Interviewer: The target is a low-complexity protein from unclassified Lentisphaerota: MPEMKQSKMFHFLRDGKIEDFNRELQRGTAVDLENADLRGVDLRGCNLKGVSLKGAYMSYTDLRGLDLRFSNLEGASIKSAKISGAYFPENIMPEEILMSVTQGTRMRTVKHHVYEEKGKEQ

The starting nanobody is: QVQLVESGGGSVQAGGSLRLSCAASGRTDSIGSEAWFRQAPGKERENVAVILLRSGSTYYAESVKGRFTISRDNAKNTVYLQMNSLKPEDTAVYYCAALVREPSGTSGNKIDLYWGQGTQVTVSS

Co-folded model of the target and the binder:
Amino acid sequence: MPEMKQSKMFHFLRDGKIEDFNRELQRGTAVDLENADLRGVDLRGCNLKGVSLKGAYMSYTDLRGLDLRFSNLEGASIKSAKISGAYFPENIMPEEILMSVTQGTRMRTVKHHVYEEKGKEQ
Amino acid sequence: QVQLVESGGGSVQAGGSLRLSCAASGRTDSIGSEAWFRQAPGKERENVAVILLRSGSTYYAESVKGRFTISRDNAKNTVYLQMNSLKPEDTAVYYCAALVREPSGTSGNKIDLYWGQGTQVTVSS
């Protein structure tokens, strides 16, 4: 179920106060956005490095140009989100992203590739 | 900088068949997956079929399983949607989409989603 968090950090995002969010994040304020209700929110300009979005609901969310490479997106859904120009973590395959944006499926992560040391003559 | 052009739409009677084509041009070596979507008047756009270019794996919406087949001709950079046993509820504008990983100065994980202009499919009773 989408969660309406009680924290000021969550409400900054819901209220479109992205600069306030970024400023408080830089101050080290804790952020809990796991399973958060971020549907329809415009997140452009938001700094989400190191912020977990595990299970977050981001239908119709504007994610364009965001750097999500260092965020946890396991189980997040992005149905009808705007994603052009966004950077996604390497552990989410393109098909997961496509299925989530179109059908609202929860994105699954994969472990990093298996390292084949013996098969590579360095 | 991928362009997608759909073709093959038209009108057909229920039970009939159509084959849609989506020709890709531009930086096609960056495409990781392609898909067909459709949108009927007054409804949300929905995914119909997906093809993963590296593995050839395919996925289908439940409403079209067994009737539609997505395939790709790598030499022509063209993806197809073979639509058999068409029903009036298949009437929609069909869109081709490509998910592209664009190079970056770091890890190359920038994602863009490109869409064609759409082609109308009309299935009459």

Designer: Every structure and outcome here is computed, with no binding measurements involved.

Interviewer: With each chain numbered sequentially, binder K110 rests against target G85 and Y87, while I111 makes backbone hydrogen bonds with G85 and A86 and contacts F88 and I97. Do the CDR3 swaps K110Y and I111T impair binding?

Designer: Yes, predicted binding is impaired, and no reliable pose emerges. Threonine may be too polar beside target F88 and I97, but neither swap is isolated.

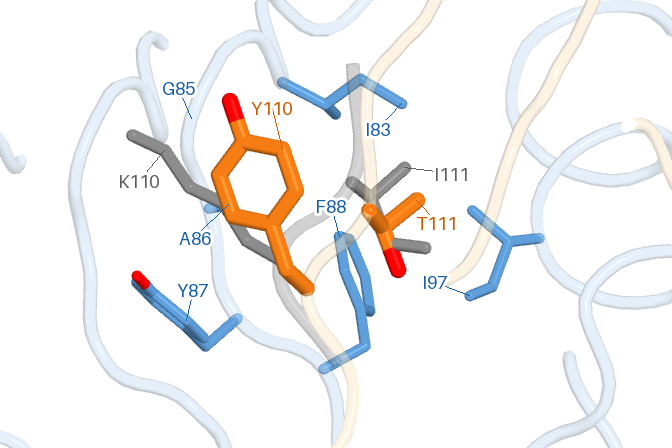
Binder I111T and K110Y, old side chains gray and new orange, with target G85, Y87, F88 and I97 in blue. Throughout, dashed lines are the polar contacts of just the one model drawn; only those that persist from model to model count as bonds in the text.

Interviewer: Binder S107 grazes target R69 and E90, and D112 hydrogen-bonds to the target's G85 backbone. Can the S107K, I111V, D112N variant out-bind the template, our best design so far?

Designer: No, it ties in the prediction. V111 keeps its backbone bonds but loses target I97, N112 keeps the G85 bond, and K107 stays peripheral.

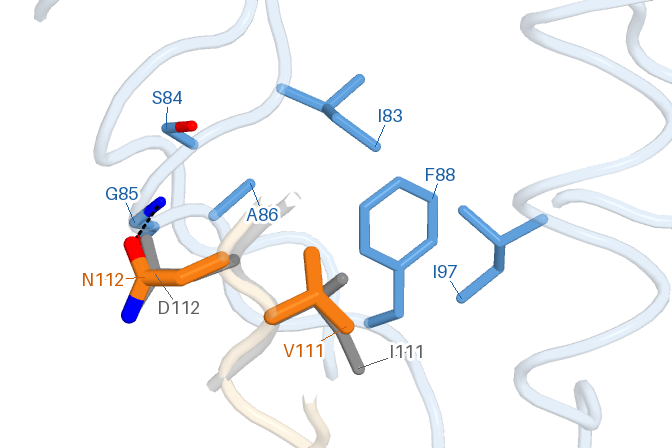
Binder I111V and D112N with target G85, A86, F88 and I97.

Interviewer: CDR3's L113 brushes target S84 and L98. Comment on whether L113F favours or disfavours binding.

Designer: It is predicted to do neither. The ring settles against target L98, apparently adding little, so leucine stays.

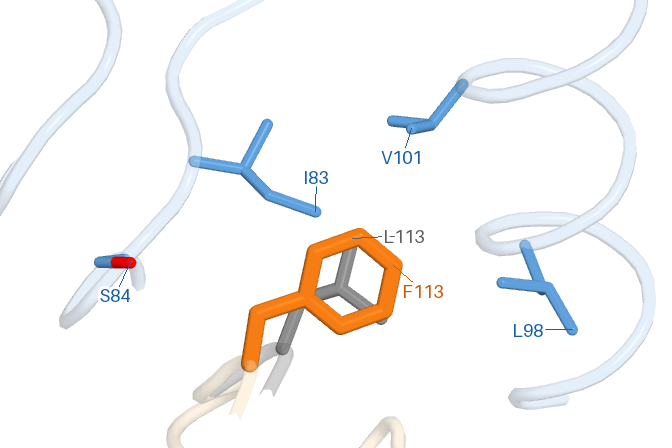
Binder L113F with target S84 and L98.

Interviewer: V50 in CDR2 contacts target L98, and L99 in CDR3 contacts target I97 and L98. Does V50L with L99E impair binding?

Designer: Yes, modelled binding suffers, with no dependable pose. Pressing a charge against a hydrophobic helix is probably costly, though the larger L50 could contribute.

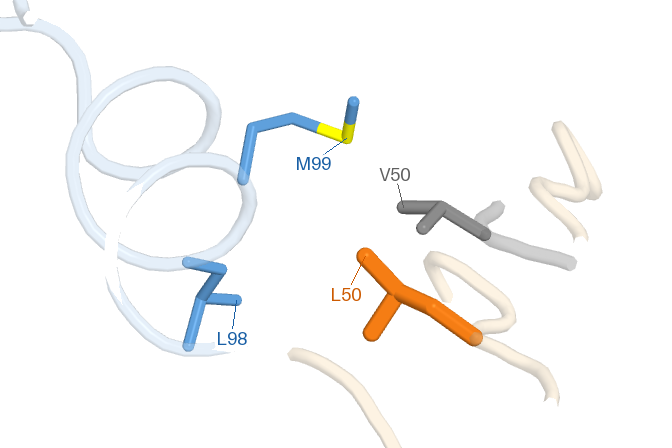
Binder V50L with target L98 and M99.

Interviewer: CDR1's G32 has no stable contact, while binder R101 leans on target P94 and I111 on F88 and I97. Can the G32N, R101K, I111V variant out-bind the template?

Designer: Yes, by a large predicted margin, and it becomes the template. N32 and K101 both meet target P94, V111 keeps its backbone pairing without I97, and binder L113 gains a backbone bond to target S84. Enclosing the proline may help, but no single swap can take credit.

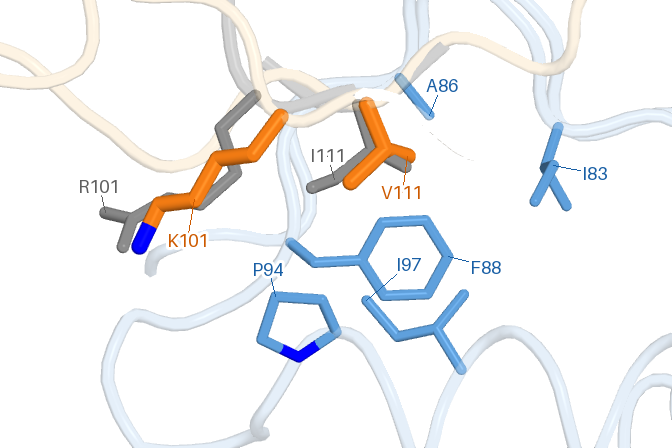
Binder I111V and R101K with target F88, P94 and I97.

Interviewer: Binder D112 bonds to the target's G85 backbone. Does D112E favour or disfavour binding?

Designer: It favours predicted binding and is kept. E112 only skims target S84 and G85, and binder L113 loses its S84 bond. However, binder K101 now bonds to the target backbone at P89 and I92, and binder S104 to target E90. The longer side chain may let CDR3 settle differently.

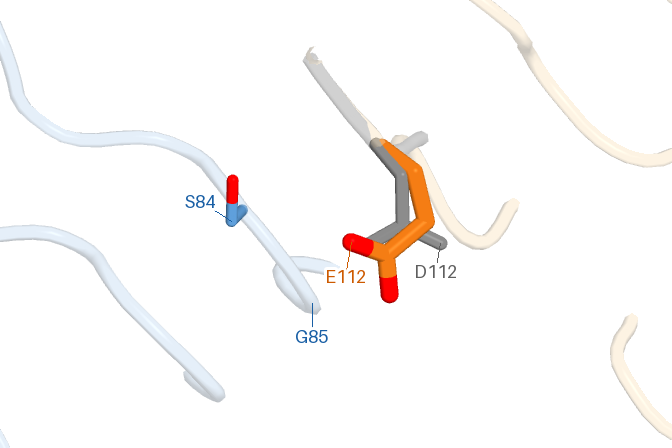
Binder D112E with target S84 and G85.

Interviewer: Binder S33 touches target L98, L99 lies against P94, I97 and L98, and S104 bonds to E90. Do S33T, L99Y and S104N impair binding?

Designer: Yes, severely in the prediction, leaving no trustworthy pose. Tyrosine may be too bulky against the helix, though the other swaps could share the blame.

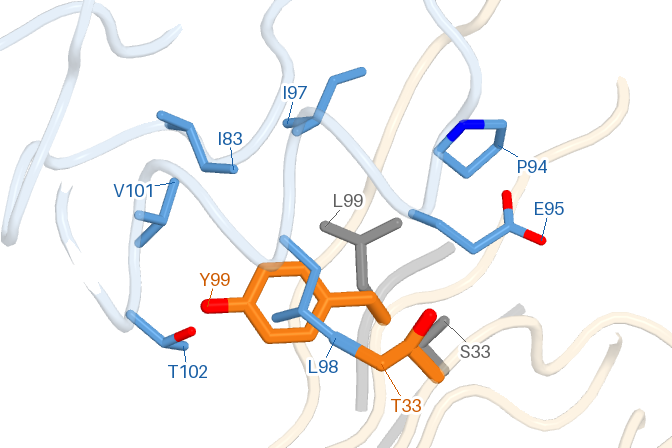
Binder L99Y and S33T with target P94, I97 and L98.

Interviewer: CDR2's R54 forms a salt bridge with target E95. Binder N109 pairs with the target's F88 backbone and contacts R69 and E90. Can R54Y and N109K, with L99I at the helix, out-bind the template?

Designer: No, the variant is predicted to fall far short. Y54 disengages, I99 retains the helix contacts, and K109 keeps its pairing and bonds to the target's E90 backbone. Losing the salt bridge is a plausible cause, although contacts also change elsewhere.

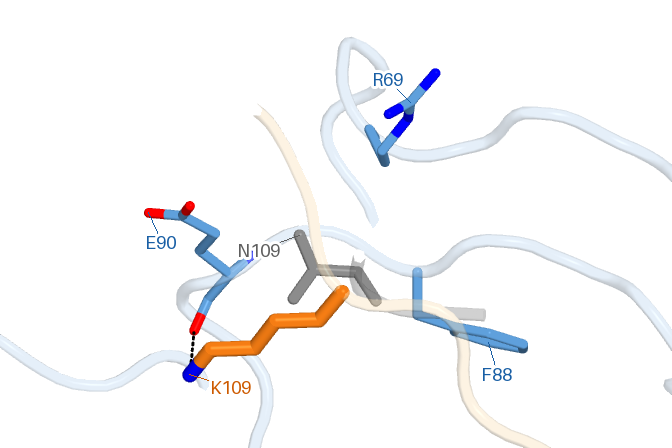
Binder N109K with target R69, F88 and E90.

Interviewer: Binder R54 engages target E95, while S104 and N109 meet E90. Comment on whether R54Q, S104G and N109D together favour or disfavour binding.

Designer: They strongly disfavour computed binding. The pose shifts, Q54 hardly reaches target E95, and binder K101 loses its bonds to the target backbone. G104 cannot keep serine's bond, and D109 may repel target E90, so several causes are possible.

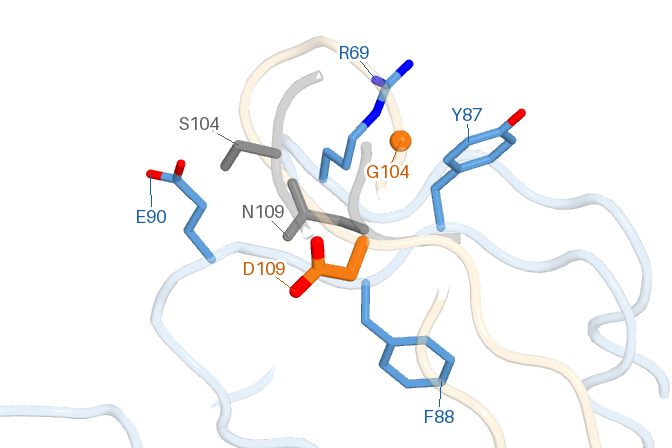
Binder N109D and S104G with target R69, Y87, F88 and E90.

Interviewer: CDR1's E34 lightly touches target L98. Does E34M impair binding?

Designer: Yes, binding is predicted to weaken. M34 is equally marginal, and framework E44 loses its hydrogen bond to target Y60. The local contacts don't explain the drop.

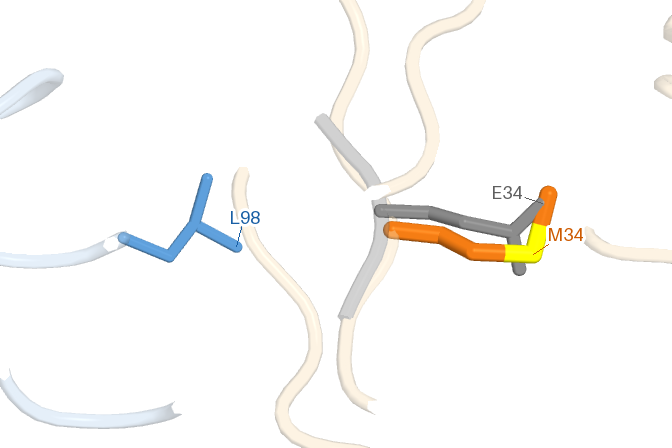
Binder E34M with target L98.

Interviewer: CDR3's G108 grazes target R69 and Y87. Can the G108R variant out-bind the template?

Designer: Yes, it is predicted to, and it becomes the template. R108 forms a salt bridge with target E90, whose hydrogen bond passes from binder S104 to N109. Pairing opposite charges probably helps.

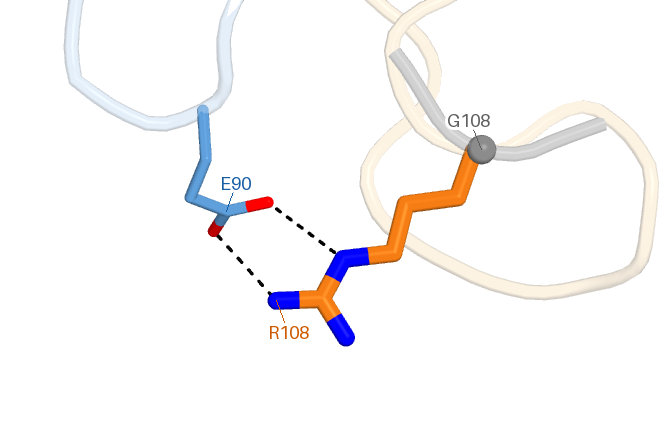
Binder G108R with target E90.

Interviewer: In this template, binder E112 bonds to target S84 and the G85 backbone. Does reverting it, E112D, favour or disfavour binding?

Designer: It greatly disfavours predicted binding. The shorter D112 holds G85 but loses S84, and binder N109 loses its bond to target E90, although binder L113 regains S84. Glutamate's reach again seems to suit the loop.

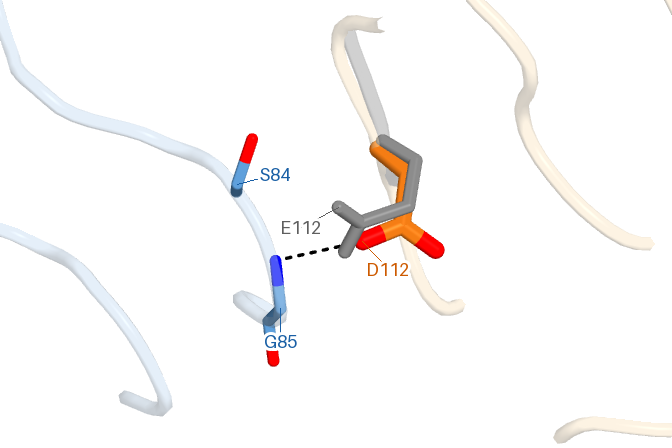
Binder E112D with target S84 and G85.

Interviewer: Binder S33 sits against target L98, and S107 brushes Y87. Does S33G with S107A impair binding?

Designer: No, the pair improves modelled binding, and both are kept. Each new residue makes only faint contact. Binder R108 leaves target E90 for Y87 and the like-charged R69, and binder N109 loses its E90 bond. These contacts don't account for the gain.

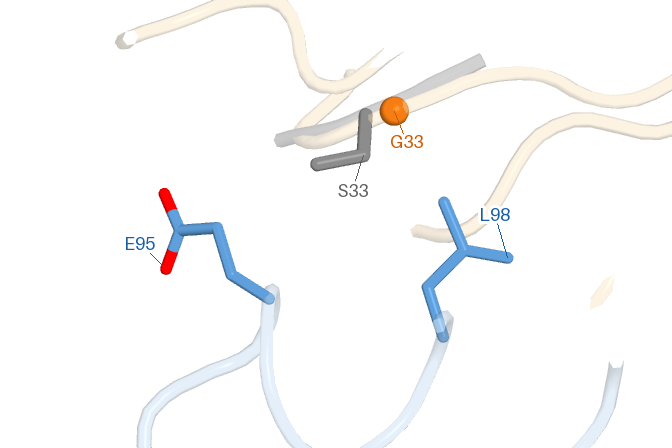
Binder S33G with target E95 and L98.

Interviewer: Binder E34 still only skims target L98. Can the E34S variant out-bind the template?

Designer: No, the prediction is a tie, so glutamate stays. Serine touches just as lightly, suggesting the charge is dispensable here.

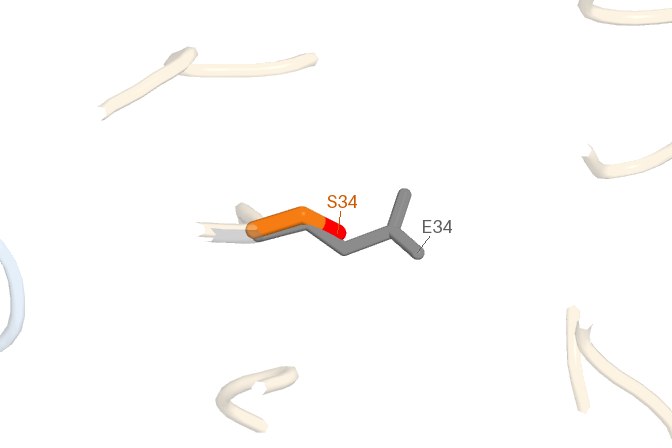
Binder E34S, with no target residue close enough to draw.

Interviewer: Binder R54 bridges to target E95, K101 bonds to the P89 and I92 backbone and contacts P94, and E112 now grazes S84 and G85. Comment on whether R54S, K101Y and E112D favour or disfavour binding.

Designer: Together they are predicted to do neither, so the template stands. S54 hydrogen-bonds to target E95, Y101 keeps only P94, and D112 bonds to the G85 backbone. Binder R108 recovers its salt bridge with target E90, perhaps offsetting the losses.

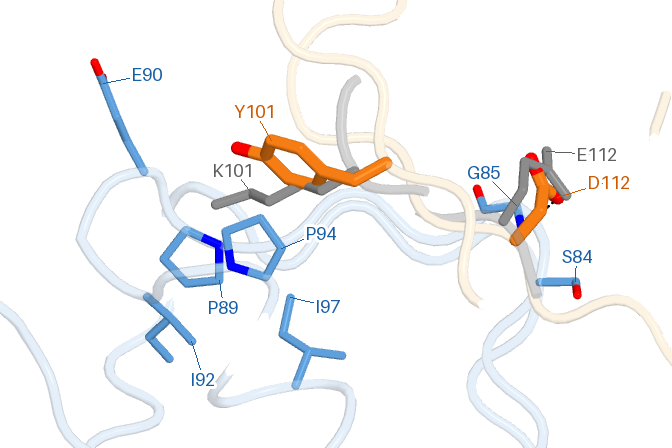
Binder K101Y and E112D with target G85, P89, I92 and P94.

Interviewer: CDR1's A35 scarcely reaches target T102. Does A35S impair binding?

Designer: No, predicted binding is left intact. The added hydroxyl finds no new target partner, and alanine stays.

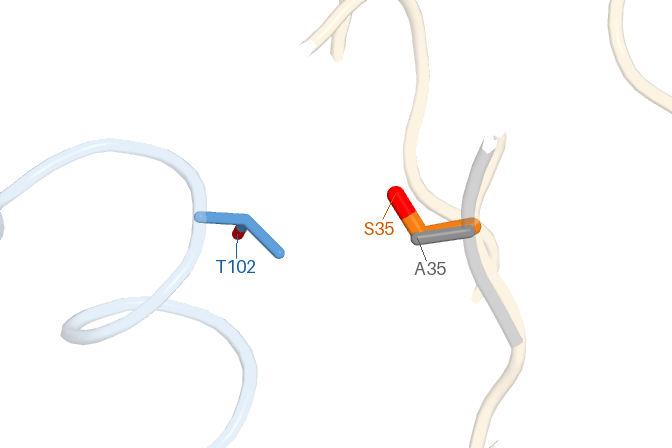
Binder A35S with target T102.

Interviewer: Which design is best overall?

Designer: The one carrying G32N, S33G, R101K, S107A, G108R, I111V and D112E, predicted to bind far better than the start: QVQLVESGGGSVQAGGSLRLSCAASGRTDSINGEAWFRQAPGKERENVAVILLRSGSTYYAESVKGRFTISRDNAKNTVYLQMNSLKPEDTAVYYCAALVKEPSGTARNKVELYWGQGTQVTVSS

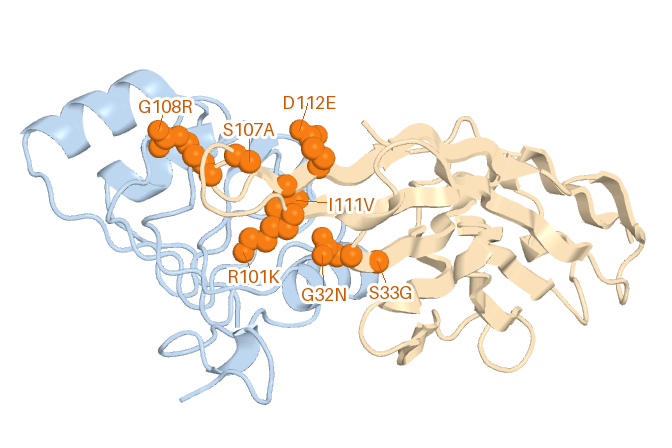
The final complex, target pale blue and binder pale orange, with changed side chains as orange spheres.

Interviewer: What does this target want from a binder?

Designer: The predictions favour backbone pairing of binder N109 and V111 with target F88, G85 and A86, with a hydrophobic side chain at 111 and K110 lying against target Y87. They also favour nonpolar cover for the target helix around L98 and T102, from binder F37, V50, L52 and L99.

Around that core, they favour binder arginine at 54 facing target E95, arginine at 108 near target E90 and Y87, and glutamate over aspartate at 112, although a combined variant ties without R54 or E112. Binder N32 and K101 beside target P94, like the small G33 and A107, are supported only in combination.

They argue against methionine at binder position 34. Less certainly, since these swaps come in groups, they discourage charge or bulk at 99, a polar residue at 111, charge at 109, and losing contact with target E95.